Side-chain preferences of a helical minibinder against an ACT domain-containing protein

A serine, small and polar among isoleucine, valine and leucine neighbours, lies on a β-strand of the target, an ACT domain-containing protein from Alphaproteobacteria. A 65-residue minibinder lays two helices across this surface. Every structure and binding outcome described here is computed, and none comes from experiment.

Target sequence: MHVSAILTVIGRDRPGLTQALADVVAETGGNWGDSQLARLGGHYVGSVLVELPAGGLPALEQALRCLPDDLTVTLVEVTPEPHPPEGSRFSVSLVGQDRQGILREVTSVLAEMGVNIESLETGLEHEAWTGQKLFRADVQIFVPASLPLEVVADALEHISGEIMVDINLSEALR

Starting binder: SEFREALRQLMEIIGALIRVFERQVEREREAGGMSDEELEAEVREFAENLVRIIEQFVEEFRASQ

The predicted pose of the binder on its target:
């Protein structure tokens, strides 16, 4: 039996951080899978998918605590045997000035409400008459049947009014 | 499997979020609006948001069990 986990890492960047993390995963019997990591202004941030033998999580968690204290690692176990939940898919389209974490606000609210994000595409547009860059994102979401859609719509309208971004919610095309 | 495909898509979403965050930080720094302390706080908050998205993914699969 195998288990999967996602490690989310943040810390001050220095040479050898990725190697040190990979060594810890290997020493505890894990496989380093997909990773999305970045260096930004002297910081190291991102997530790594790891696969472990059954019972390997406690050893990995303990070994991660032995890393230098300039790294913070959060581990979330992901279970490999899901049942698809009941619910519906929708598209969230947003367009606006890309100031101060528009996408972070929207994705945080969606996650806290129990809405799953299934895909994300982003881009930049230029306003023809000003030349100013507009941020655009198309987010595919899954709304569980237990969550009334109007609750989601109301939350998105609230964000749209507060940060002056155009957000549209529509049914996903099939 | 559907779970494996969902995991792959989750990692793609995380990657896209990282790239958007990088552009946001670059834009703010070019505008002269972000100190080193502000950057550190933004990176920490970004990482916390990644964790919330991952946890929601897990909760969706647990609720279906």
């Amino acid at each position: 039996m195998h288990v999967s986990a996602i490690l989310t890492v943040i810390g001050r960047d220095r040479p050898g951080l990725t190697q040190a993390l990979a060594d810890v995963v290997a020493e505890t019997g894990g496989n380093w899978g997909d990773s999305q990591l970045a260096r930004l202004g002297g910081h190291y941030v991102g997530s790594v998918l790891v696969e472990l033998p059954a019972g390997g999580l406690p050893a990995l968690e303990q070994a991660l605590r032995c890393l230098p204290d300039d790294l913070t690692v959060t581990l979330v176990e992901v279970t490999p045997e899901p049942h698809p939940p009941e619910g519906s898919r929708f598209s969230v389209s947003l367009v606006g000035q890309d100031r101060q974490g528009i996408l972070r606000e929207v994705t945080s609210v969606l996650a806290e409400m129990g809405v799953n994000i299934e895909s994300l595409e982003t881009g930049l547009e230029h306003e023809a008459w000003t030349g100013q860059k507009l941020f655009r994102a198309d987010v595919q979401i899954f709304v569980p049947a237990s969550l009334p859609l109007e609750v989601v719509a109301d939350a998105l309208e609230h964000i749209s009014g507060e940060i002056m971004v155009d957000i549209n919610l529509s049914e996903a095309l099939r | 499997s559907e779970f494996r495909e969902a995991l792959r898509q989750l990692m793609e979403i995380i990657g896209a979020l990282i790239r958007v965050f990088e552009r946001q930080v670059e834009r703010e720094r070019e505008a002269g609006g972000m100190s080193d302390e502000e950057l550190e706080a933004e990176v920490r908050e970004f990482a916390e948001n990644l964790v919330r998205i991952i946890e929601q993914f897990v909760e969706e699969f647990r609720a279906s069990q």

That serine, Ser47, meets Met11 and Ile14 of the binder's first helix, while the second helix covers target Thr8, Ile10 and Val45. Both helices also reach the target's C-terminal half. Each mutant is made from, and compared with, the best sequence so far, called the working design.

The E22Q mutant is predicted to perform better against the target than the starting design. In the first helix, Glu22 rests against target Ala38 and Leu40; Gln22 keeps Leu40 and hydrogen-bonds to the backbone of Arg39. An amide can donate a hydrogen bond where a carboxylate cannot, which may explain the gain, although binder Arg23 and Gln24 also pick up target Asp98. E22Q is carried forward.

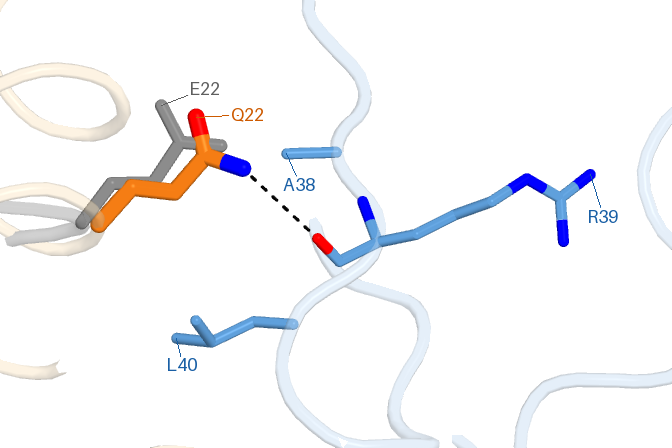
E22Q beside target Ala38, Arg39 and Leu40, with the old side chain gray, the new one orange and target residues blue. Only one of the repeated predictions is pictured each time, with dashes for its possible hydrogen bonds; the text follows the consensus of the predictions, so the two can differ.

The predicted affinity of E2R seems about the same as that of the working design. Glu2 only grazes target Arg174, and Arg2 finds no lasting partner, so charge probably matters little here. Glu2 stays.

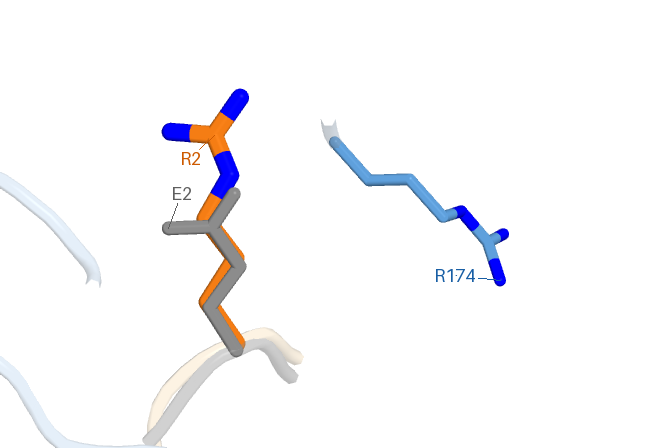
E2R with target Arg174.

In the modelled complex, Q22K binds about as favorably as the working design. Lysine keeps both the hydrogen bond to target Arg39 and the contact with Leu40, consistent with a position suited by a donor, charged or neutral. Gln22 is retained.

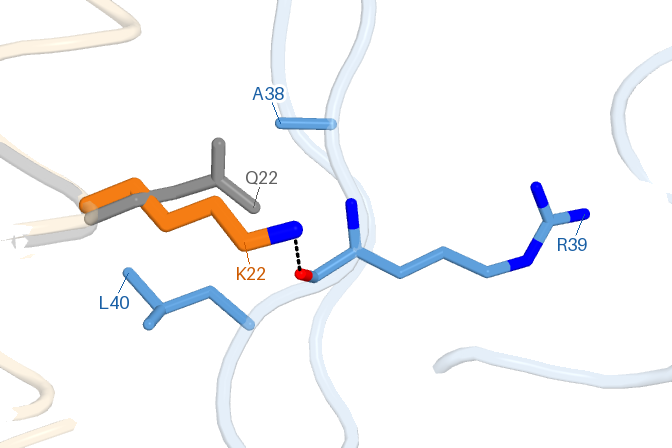
Q22K with target Ala38, Arg39 and Leu40.

Introducing I14Q and L39M together weakens predicted binding. Gln14 hydrogen-bonds to target Ser47 but gives up isoleucine's contact with Gln36. In the second helix, Leu39 touches target Leu40, Gly41 and His43, whereas Met39 reaches only Gly41. Lost packing may outweigh the new bond, but neither change is isolated, and both are dropped.

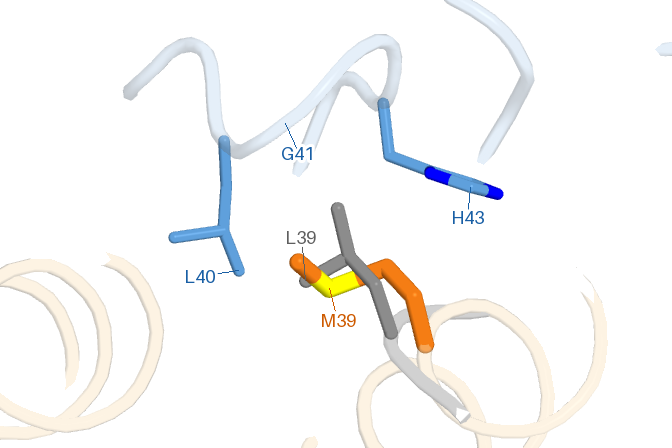
L39M with target Leu40, Gly41 and His43.

Checked computationally, M11A with E28G looks like a large step down. Met11 lies against target Asp34, Ser35 and Leu49, while alanine merely brushes Gln36. Glu28 has only a marginal contact with target Gln100 to lose. The missing methionine is the likelier cause, though glycine may also destabilize the helix, and neither change is kept.

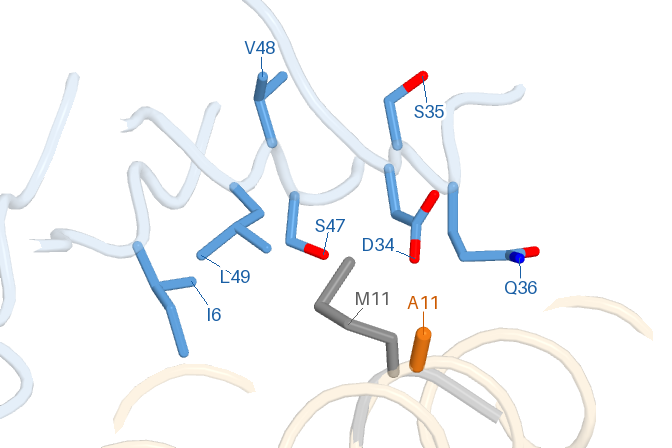
M11A with target Asp34, Ser35, Gln36 and Leu49.

Against the target, V20D is expected to perform on par with the working design. Val20, in the first helix, contacts target Leu103, Thr122 and Phe135; aspartate keeps only Leu103, and the binder's links to target Asp98 disappear. Such tolerance suggests that this C-terminal patch contributes little. The change is not adopted.

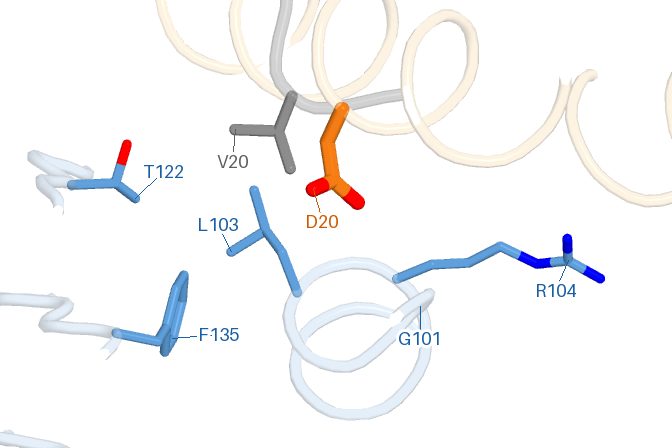
V20D with target Leu103, Thr122 and Phe135.

For E28H, computed affinity appears essentially unchanged. Both side chains only skim target Gln100, so there is little interaction to gain or lose, and Glu28 remains.

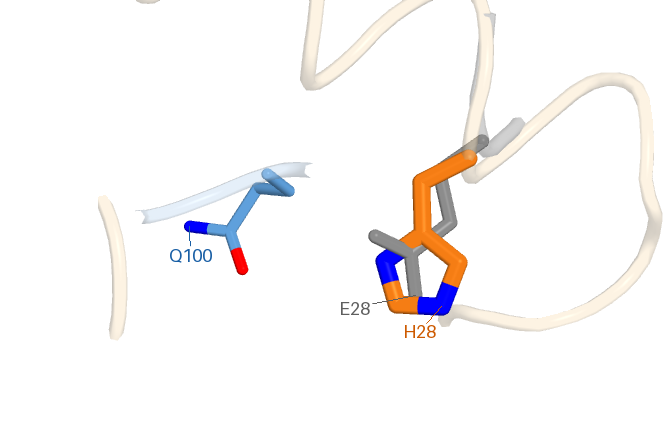
E28H with target Gln100.

Modelled with the target, the mutant carrying M11L and I53K binds about as well as the working design. Leu11 settles against target Ile6 and Ser47 in place of Asp34, Ser35 and Leu49, while position 53, in the second helix, stays peripheral. Another aliphatic side chain can apparently stand in for methionine, at least in this pairing. Neither change is taken up.

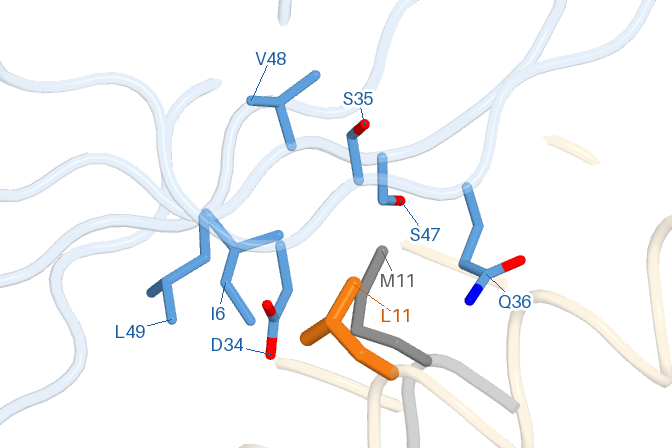
M11L with target Ile6, Asp34, Ser35, Ser47 and Leu49.

Combining I18Y and N49S leaves predicted binding much as it is. Ile18, in the first helix, touches target Gln36; tyrosine spreads over Gln36 to Ala38 and Val45 to Ser47, hydrogen-bonding to Gly46 and Ser47. However, Ser49 in the second helix lacks asparagine's hydrogen bond to target Thr107, and binder Gln22 loses its bond to Arg39. Gains and losses may cancel, and the working design stands.

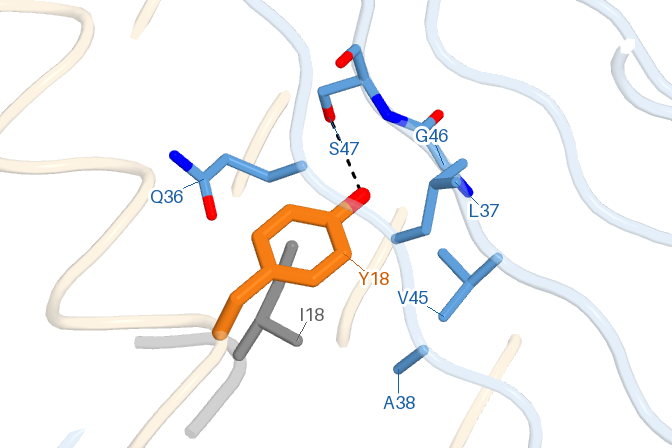
I18Y with target Gln36 to Ala38 and Val45 to Ser47.

On computation, I18S emerges as a severe setback. The mutant cannot be placed reliably on the target, so there are no new contacts to interpret. Since isoleucine and tyrosine are both accommodated, the position probably needs bulk against target Gln36. Ile18 is kept.

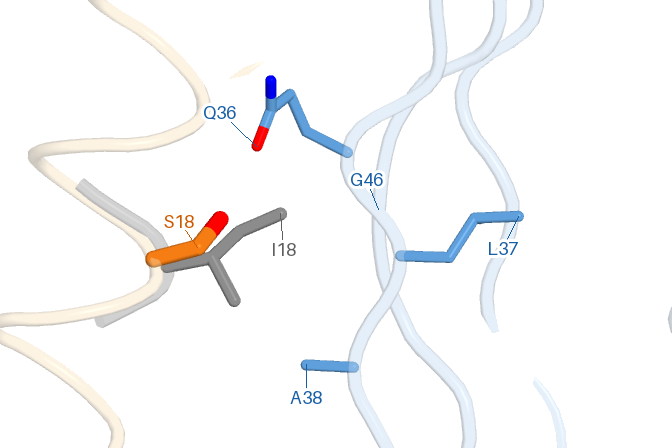
I18S with target Gln36, Leu37, Ala38 and Gly46.

M11R is predicted to perform far worse than the working design. Arginine forms a salt bridge with target Asp34 but leaves Ser35 and Leu49, and the bridge from binder Arg4 to target Glu51 is lost. A charged group seems a poor substitute for nonpolar packing here, even with a partner available, and Met11 stays.

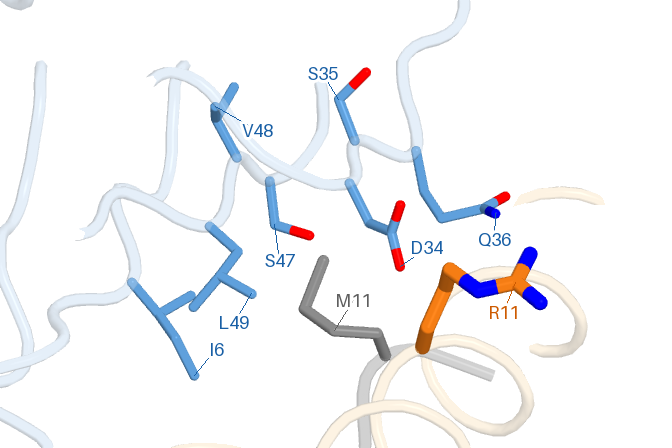
M11R with target Asp34, Ser35, Gln36 and Leu49.

The modelled affinity of I13E appears higher than that of the working design. Ile13, in the first helix, lies on target Ile117, Glu118 and Ser119, whereas glutamate has no stable contact. The binder shifts, its Leu17 and Val20 losing contacts with the C-terminal half, while Met11 gains target Ile6 and Arg62 hydrogen-bonds to the backbone of target Thr79. The benefit may therefore be indirect, arising from better seating on the N-terminal strands. I13E joins the working design.

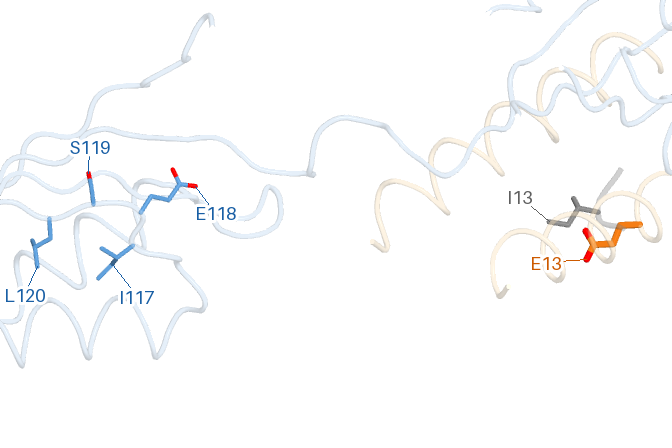
I13E with target Ile117 to Leu120.

In the computed complex, V43L with V58P binds more favorably than the working design. Both second-helix positions keep their target partners: Ile10, His43 and Val45 for residue 43, and Val78 for residue 58. Nearby, binder Glu40 gains a hydrogen bond to target His43, and binder Phe46 and Phe57 reach Val45 and Val78 respectively. The longer leucine may fill its site better, or proline may bend the helix end; their effects cannot be separated. Both are carried forward.

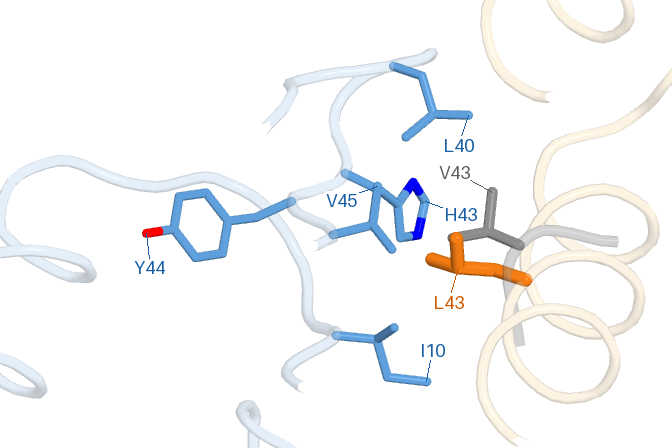
V43L with target Ile10, His43 and Val45.

Pairing M11H with V51Y greatly weakens predicted binding. His11 retains methionine's neighbours and adds hydrogen bonds to target Ser47, while Tyr51 in the second helix trades target Thr8 for Val76. The binder moves, separating its Leu43 from target Val45 and its Leu50 from Thr8. Either ring could be disturbing the fit of the second helix, and both changes are discarded.

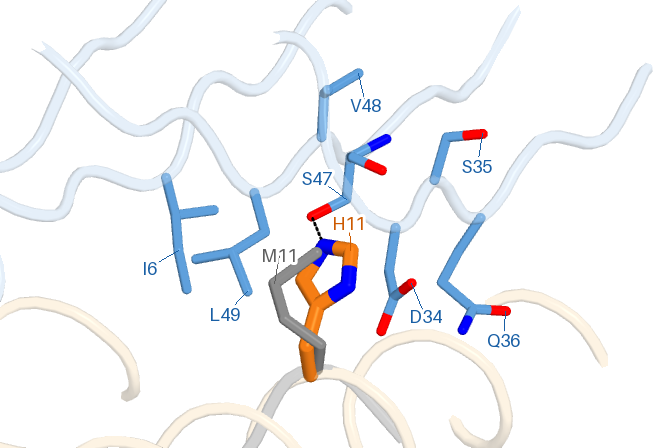
M11H with target Ile6, Gln36, Ser47 and Leu49, the old binder laid onto the new pose.

Examined computationally, F61E looks like a downgrade. Phe61, near the end of the second helix, rests on target Pro80, and glutamate holds no steady contact. Aromatic rings pack well against proline, so losing that pairing plausibly explains the result, though the pose also shifts. Phe61 is retained.

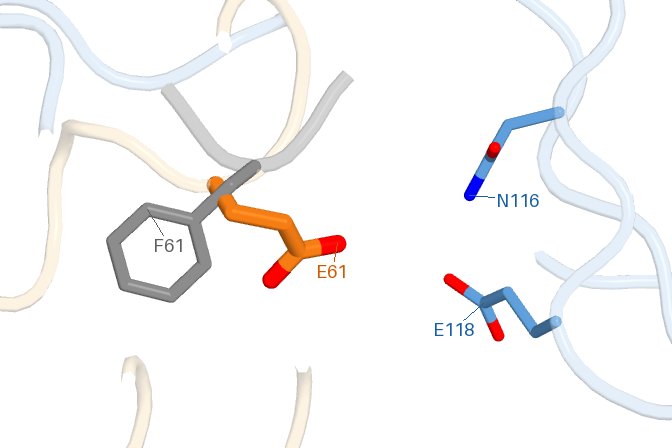
F61E with target Asn116 and Glu118, the old binder laid onto the new pose.

Against the target, L43I with L50H is predicted to fare worse than the working design. Ile43 keeps target Ile10 and His43 but misses Val45, His50 scarcely reaches the Thr8 that leucine covers, and binder Glu40 loses its hydrogen bond to His43. Looser packing at either position could be responsible, and neither change is kept.

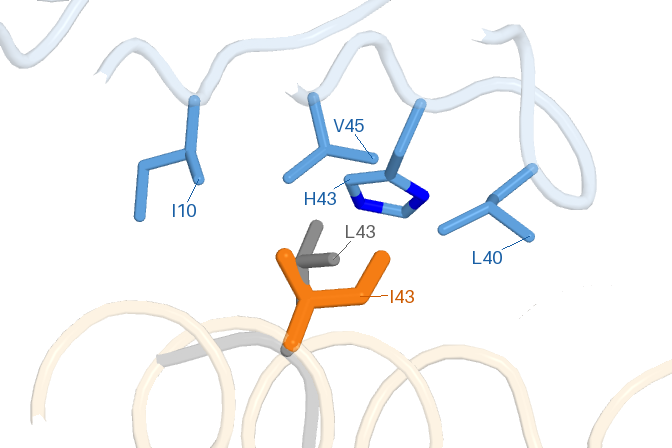
L43I with target Ile10, His43 and Val45, the old binder laid onto the new pose.

The best design overall thus carries I13E, E22Q, V43L and V58P. It is predicted to bind far better than the starting design, through a confidently modelled interface.

Final binder: SEFREALRQLMEEIGALIRVFQRQVEREREAGGMSDEELEAELREFAENLVRIIEQFPEEFRASQ

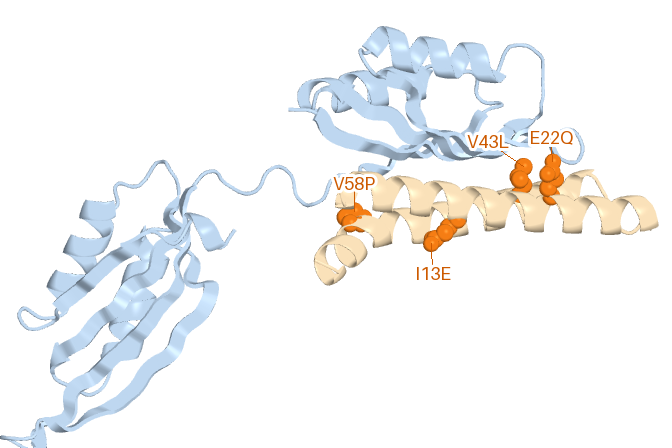
The final complex, with the target pale blue, the binder pale orange and side chains that differ from the start as orange spheres.

The predictions favor a binder that covers the target's N-terminal strands and adjoining loops with mostly nonpolar side chains; several contacts with the C-terminal half appear dispensable. On the first helix, they favor methionine or perhaps leucine at position 11, over target Ile6 and Ser47, a bulky residue at 18 beside Gln36, and a hydrogen-bond donor at 22 for the Arg39 backbone. Glutamate is preferred to isoleucine at 13. On the second helix, they favor phenylalanine at 61 against target Pro80 and, on the evidence of paired changes, leucine at 43 and 50 over target Ile10, Val45 and Thr8, together with proline at 58. They argue against arginine at 11, serine at 18 and glutamate at 61, and less certainly against alanine or histidine at 11. In these models, a new hydrogen bond or salt bridge is generally not worth the loss of packing on the central strands.